Q: What is the target, and where does the binder sit on it?

A: It is a HEPN domain-containing protein from Desulfovibrionaceae. The site is a largely hydrophobic loop and its neighbouring helices, edged with charged residues.

Q: Here is the target sequence: MNTVPALLVKAADSLRAARLLASEGHFDFAMSRAYFIMHYVAEAFLLTQKLDVHDPEGVVDAFGQRFAYTSVLPPVFHRWLVEAEGLRNKADFETDTGLTPEIVAEQIDRARAFMHLAREELSEATK

And here is the starting antibody Fv: VH: QVQLVQSGAEVKKPGASVKVSCKAFGYTSTSGFTHWVRQAPGQGLEWVGWIHLLVGETNYAQKFQGRVTMTRDTSISTAYMELSRLRSDDTAVYYCARDKGLTRFLDIWGQGTMVTVSS VL: DIQMTQSPSSVSASVGDRVTIACRASESISNDLNWYQQRPGKAPQLLIYAASTLQSGVPSRFSGSGSGTDFTLTINSLQPEDFATYYCQQVQGLPLTFGGGTKLEIK

How do they meet?

A: With each chain numbered sequentially, the heavy CDR loops cover the target from about Phe67 to Trp80 and from His116 to Glu124. All structures and outcomes here are computed predictions, with no experiment behind them. Each round is compared with the parent, the best design so far.

Q: Do heavy Phe33Asn and light Leu94Met leave the affinity intact?

A: No, predicted affinity drops. In the parent, heavy Phe33 in CDR-H1 rests on target Leu73 and Pro74, while light Leu94 in CDR-L3 grazes target Ser71. The variant cannot be placed reliably. A small polar asparagine probably covers that hydrophobic stretch poorly, but either substitution could be responsible.

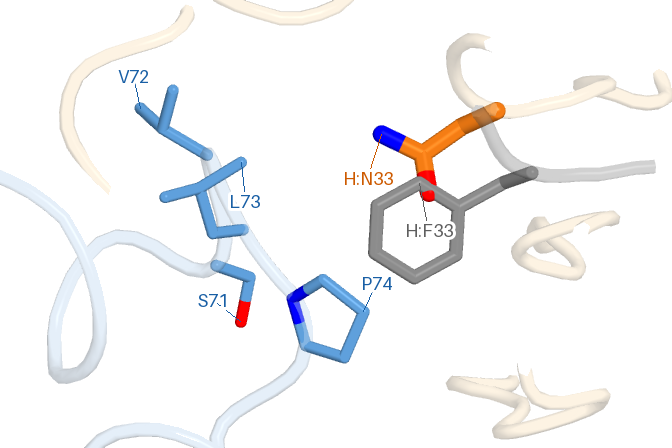
Heavy Phe33Asn, with the old side chain in gray, the new one in orange, and target Ser71 through Pro74 in blue. These views use one predicted model apiece and draw its polar contacts as dashes; only those that persist from model to model count as bonds in the text.

Q: If heavy Trp50Val and Leu102Tyr were the only differences from the parent, would binding remain the same?

A: No, it is predicted to decrease. Heavy Trp50 in CDR-H2 lies against target Pro75, and heavy Leu102 in CDR-H3 nestles among target Phe67, Val72 and Leu73. The new contacts are uncertain, though valine offers much less surface than tryptophan, and tyrosine brings bulk and a hydroxyl to a nonpolar spot.

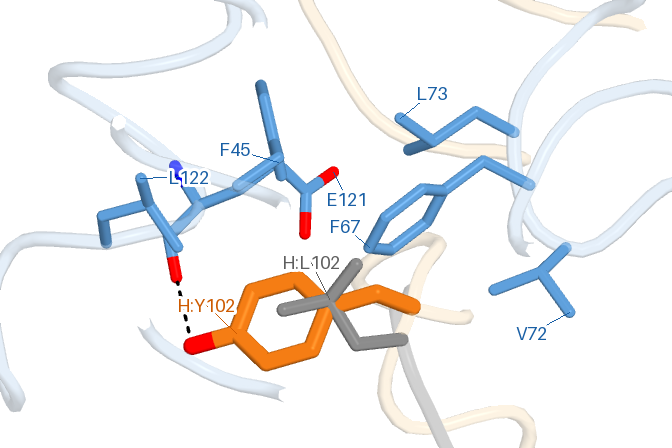
Heavy Leu102Tyr, with target residues including Phe45, Phe67, Val72 and Leu73.

Q: Is heavy Thr28Ser with light Leu94Ile something I'd regret ordering, binding-wise?

A: Probably; modelled binding gets worse. Heavy Thr28 in CDR-H1 has no lasting contact with the target, and light Leu94 only brushes target Ser71. Both substitutions are conservative and no dependable arrangement emerges, so the contacts don't explain the loss.

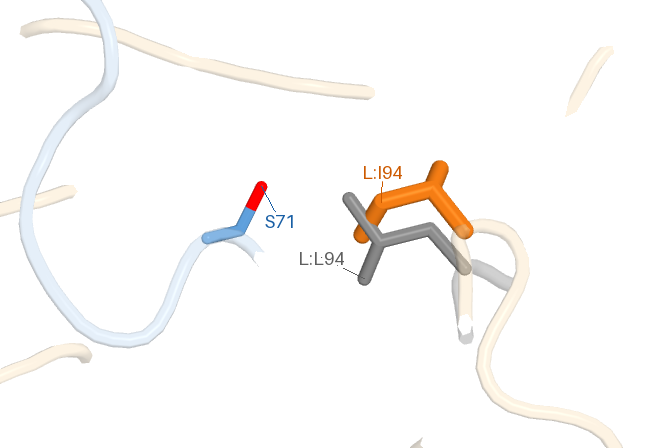
Light Leu94Ile, with target Ser71.

Q: After heavy Glu57Val, does the antibody bind more or less avidly?

A: Less avidly, the prediction suggests. Heavy Glu57 in CDR-H2 sits against target Pro75 and Val76, hydrogen bonds to the Val76 backbone and forms a salt bridge with target Arg79. Where valine would settle is unclear, but its side chain can supply neither polar interaction, a likely reason for the drop.

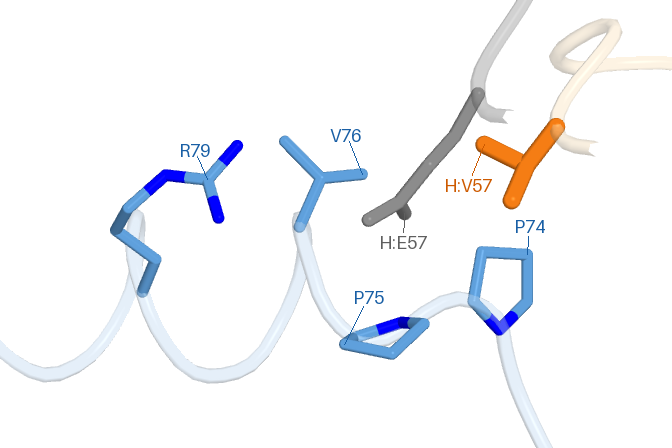
Heavy Glu57Val, with target Pro74, Pro75, Val76 and Arg79.

Q: Does heavy Leu102Trp leave the affinity intact?

A: No, computed affinity falls. The parent's leucine fits against target Phe67, Val72 and Leu73, whereas the variant has no well-defined position. Tryptophan is also hydrophobic, so size or shape may be the trouble, which would fit the round with tyrosine too.

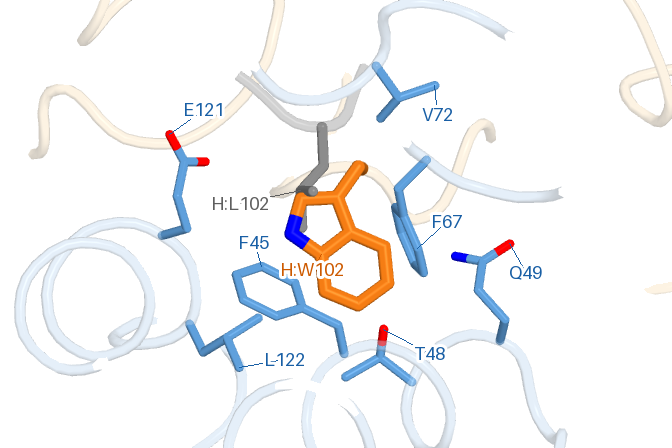
Heavy Leu102Trp, with target residues including Phe45, Phe67, Val72 and Leu122.

Q: If only heavy Phe33Leu and Trp50Ser set a design apart from the parent, would binding stay the same?

A: No, it is expected to decrease. The parent's rings cover target Leu73, Pro74 and Pro75, and aromatic faces often pair well with proline. Losing that cover is a plausible cause, though the variant's geometry is uncertain and neither substitution can be singled out.

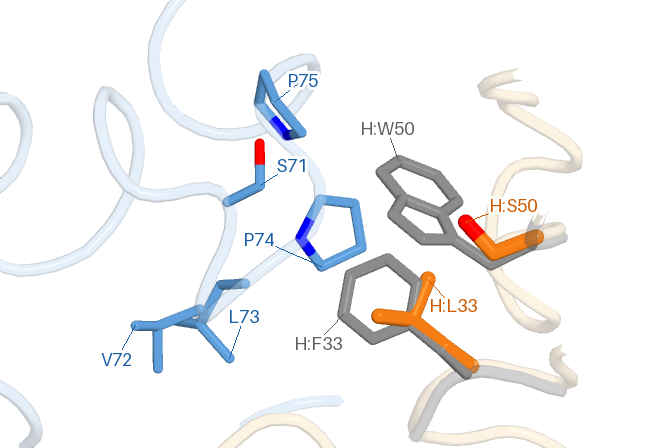
Heavy Phe33Leu and Trp50Ser laid onto the parent's pose, with target Ser71 through Pro75.

Q: Would I regret ordering heavy Ser31Arg with Phe33Tyr?

A: Probably; predicted binding gets worse. Heavy Ser31 in CDR-H1 touches target Glu120, so arginine might seem a natural partner, but there is no trustworthy structure to show them pairing. Tyrosine meanwhile adds a hydroxyl to the ring that meets target Leu73 and Pro74. Either could be costly.

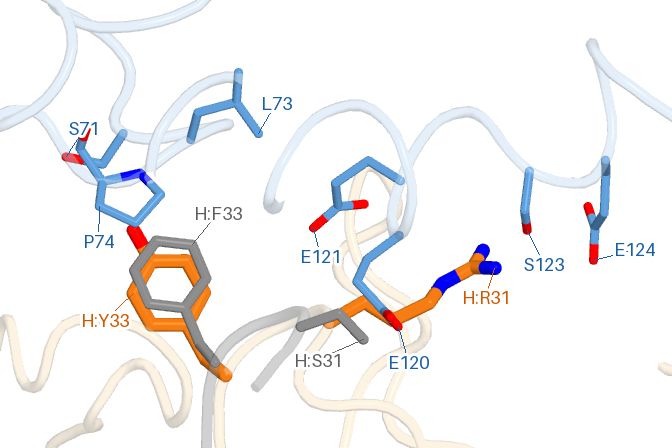
Heavy Phe33Tyr and Ser31Arg, with target residues including Leu73, Pro74, Glu120 and Glu121.

Q: After heavy Leu54Arg, is binding more or less avid?

A: Less avid, as modelled. Heavy Leu54 in CDR-H2 leans on target His116 and Leu117. The arginine's contacts are unresolved, but a long, charged side chain presumably suits this rather nonpolar helix face poorly.

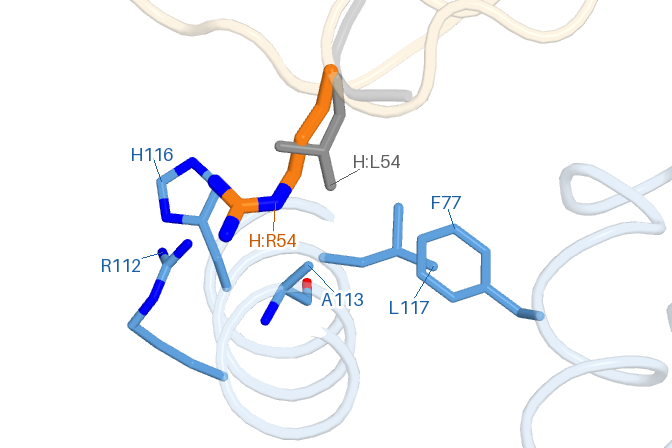
Heavy Leu54Arg laid onto the parent's pose, with target Phe77, Arg112, Ala113, His116 and Leu117.

Q: Does heavy Leu54Thr preserve the affinity?

A: No, predicted affinity drops. This variant also lacks a reliable placement. Threonine is shorter and more polar than leucine and may not reach target His116 and Leu117. Together, the two rounds suggest that the position needs a leucine-sized hydrophobic group.

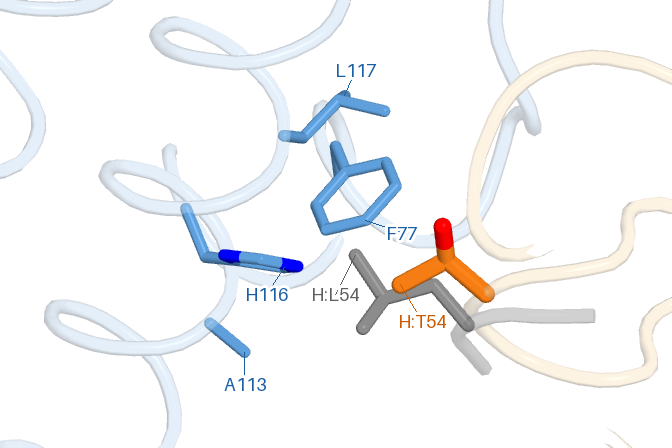
Heavy Leu54Thr, with target Phe77, Ala113, His116 and Leu117.

Q: If heavy Thr28Asp were the only difference from the parent, would binding remain the same?

A: No, it is predicted to increase greatly. Threonine makes no persistent contact, whereas aspartate hydrogen bonds to target His116 and touches target Glu120. That brings negative charges close together, but the bond to histidine apparently outweighs the repulsion. This design becomes the parent.

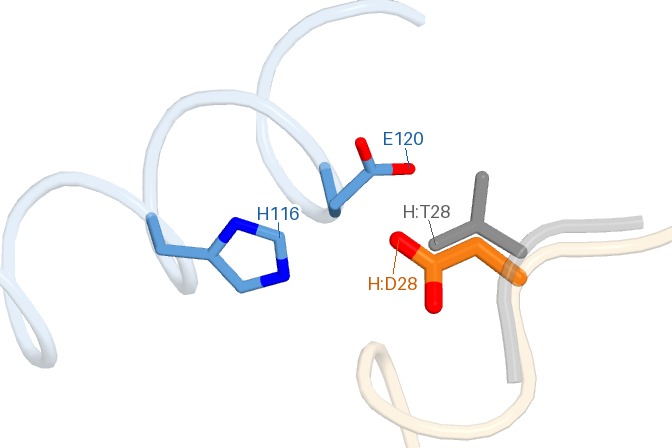
Heavy Thr28Asp, with target His116 and Glu120.

Q: Are heavy Leu53Pro and Thr103Arg a pair I'd regret ordering?

A: No, they improve predicted binding. Heavy position 53 in CDR-H2 has no stable hold on the target as either leucine or proline. In CDR-H3, heavy Arg103 forms a salt bridge with target Glu124, where threonine has no regular partner, and heavy Leu102 gains a backbone hydrogen bond with target Glu121. Those contacts may explain the gain, but proline could also help by stiffening its loop. Both substitutions carry forward.

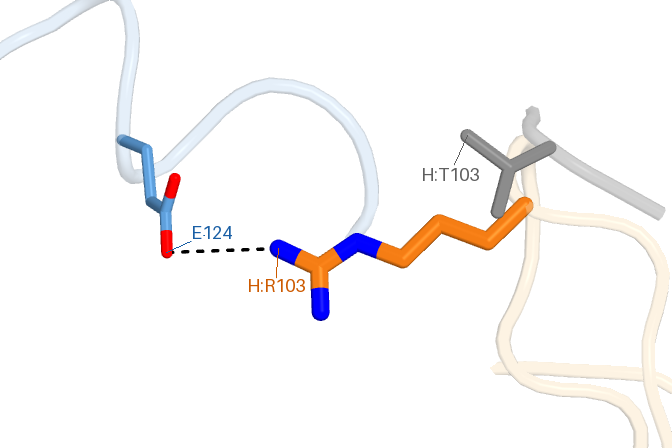
Heavy Thr103Arg, with target Glu124.

Q: After heavy Phe33Tyr on its own, does this parent bind more or less avidly?

A: Far less avidly, by the prediction. Phenylalanine here contacts target Val72, Leu73 and Pro74. Tyrosine hydrogen bonds to the backbone of target Ser71 but keeps only Pro74 of that set. Heavy Trp50 also loses target Pro75, heavy Leu102 its backbone bond with target Glu121, and light Leu94 its touch on target Ser71. Accommodating the hydroxyl seems to disturb more than the new bond repays.

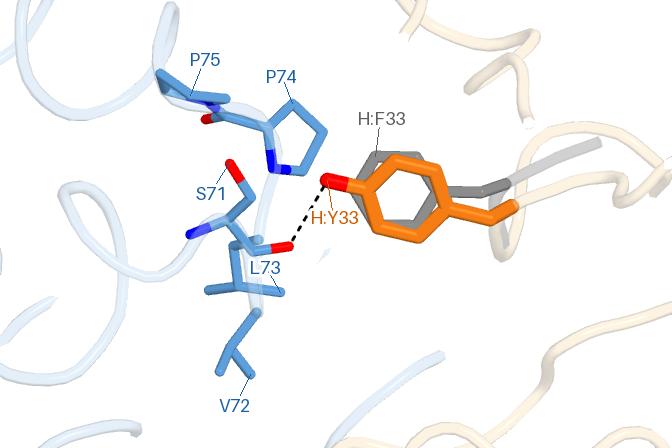
Heavy Phe33Tyr, with target Ser71 through Pro75.

Q: Does heavy Asp28Thr leave the affinity intact?

A: No, computed affinity drops sharply. Returning to threonine removes this position's hydrogen bond to target His116. Other contacts shift too: heavy Ser31 trades target Glu120 for a hydrogen bond to Glu121, heavy Trp50 moves from target Pro75 to Ser71, and heavy Phe33 loses target Val72. The aspartate may therefore help align the wider interface, and it stays.

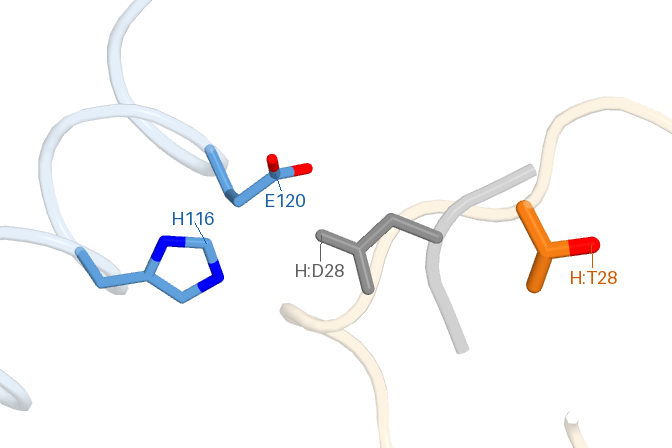
Heavy Asp28Thr, with target His116 and Glu120.

Q: If heavy Asp99Met were the sole change, would binding remain the same?

A: No, it is expected to increase. Neither residue at this CDR-H3 position engages the target consistently, and light Leu94 loses its contact with target Ser71, so the contacts offer no explanation. An effect on the loop's own shape is conceivable. Heavy Met99 joins the parent.

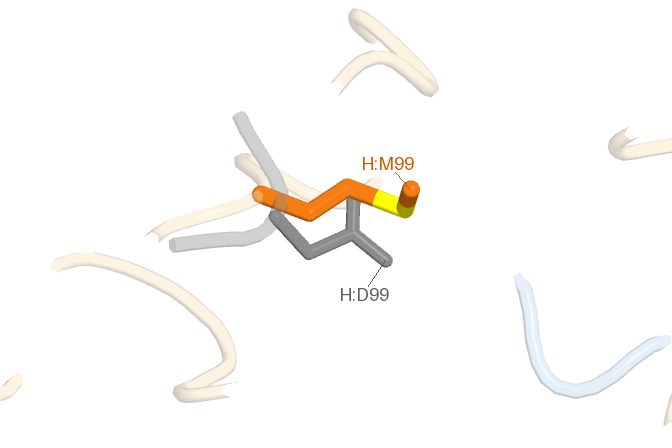
Heavy Asp99Met, with no target residue close enough to be drawn.

Q: Would I regret ordering heavy His52Val together with Arg103Asn?

A: Probably; modelled binding gets much worse. At heavy position 52 in CDR-H2, valine touches target Pro74 as histidine does. Heavy Arg103 only skims target Thr126 in this parent, and asparagine loses even that, while heavy Leu102 gains contact with target Leu73. These small shifts don't account for so large a loss. The histidine's ring or the arginine's charge near an acidic helix may matter.

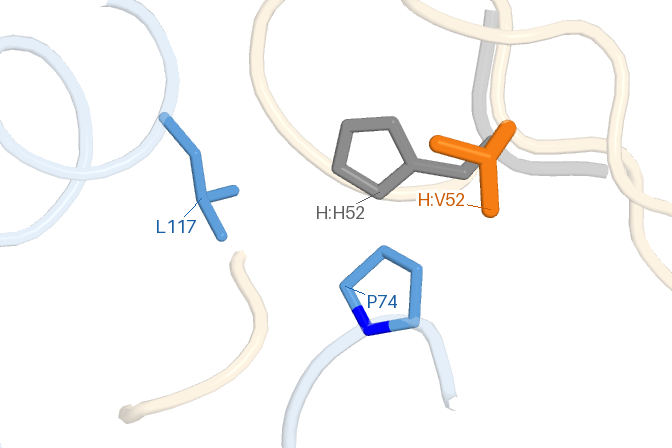
Heavy His52Val, with target Pro74 and Leu117.

Q: After heavy Asp28Lys and Lys100Asn, does the antibody bind more or less avidly?

A: Much less avidly, the prediction suggests. Heavy Lys28 gains a salt bridge with target Glu120 but gives up the hydrogen bond to target His116. In CDR-H3, heavy Asn100 loses the lysine's bond to the backbone of target Glu120. Also gone are heavy Thr30's bond to target His116, heavy Leu54's contact with target Phe77 and heavy Gly101's backbone bond with target Glu121. The new charge pair apparently cannot replace that network, though the blame cannot be divided between the substitutions.

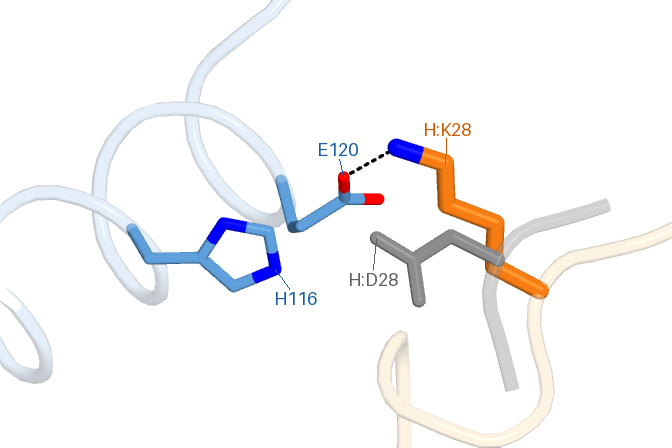
Heavy Asp28Lys, with target His116 and Glu120.

Q: Which design comes out best?

A: The one carrying heavy Thr28Asp, Leu53Pro, Asp99Met and Thr103Arg. It is predicted to bind far better than the start, and its interface is modelled with confidence. Its sequence is: VH: QVQLVQSGAEVKKPGASVKVSCKAFGYDSTSGFTHWVRQAPGQGLEWVGWIHPLVGETNYAQKFQGRVTMTRDTSISTAYMELSRLRSDDTAVYYCARMKGLRRFLDIWGQGTMVTVSS VL: DIQMTQSPSSVSASVGDRVTIACRASESISNDLNWYQQRPGKAPQLLIYAASTLQSGVPSRFSGSGSGTDFTLTINSLQPEDFATYYCQQVQGLPLTFGGGTKLEIK

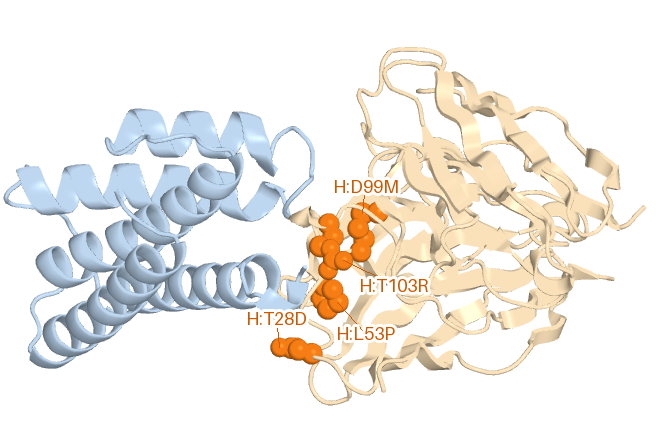
The whole final complex, with the target in pale blue, the binder in pale orange and side chains that differ from the start as orange spheres.

Q: So what does this target want from a binder?

A: The predictions favor a hydrophobic centre supplied by the heavy chain. That means phenylalanine at heavy 33 over target Val72 to Pro74, and leucine-sized side chains at heavy 54, against target Phe77, His116 and Leu117, and at heavy 102, against target Phe45 and Phe67. Heavy Trp50 and His52 cover the target's prolines, and heavy Val55 meets target Val76, Phe77 and Trp80, though no round isolates their contributions.

Around that centre, they favor well-placed polar groups: above all heavy Asp28, which joins heavy Thr30 in bonding to target His116, and an acid at heavy 57 for target Arg79 and the Val76 backbone. Heavy Lys100 through Leu102 add hydrogen bonds with target Glu120 and Glu121. Heavy Met99 and the Pro53 and Arg103 pair are favored too, for less clear reasons.

They disfavor a hydroxyl on the ring at heavy 33, polar or charged residues at heavy 54, bulky aromatics at heavy 102, and removing the acid at heavy 28 or 57. A new hydrogen bond or salt bridge is not expected to pay when the surrounding contacts come apart.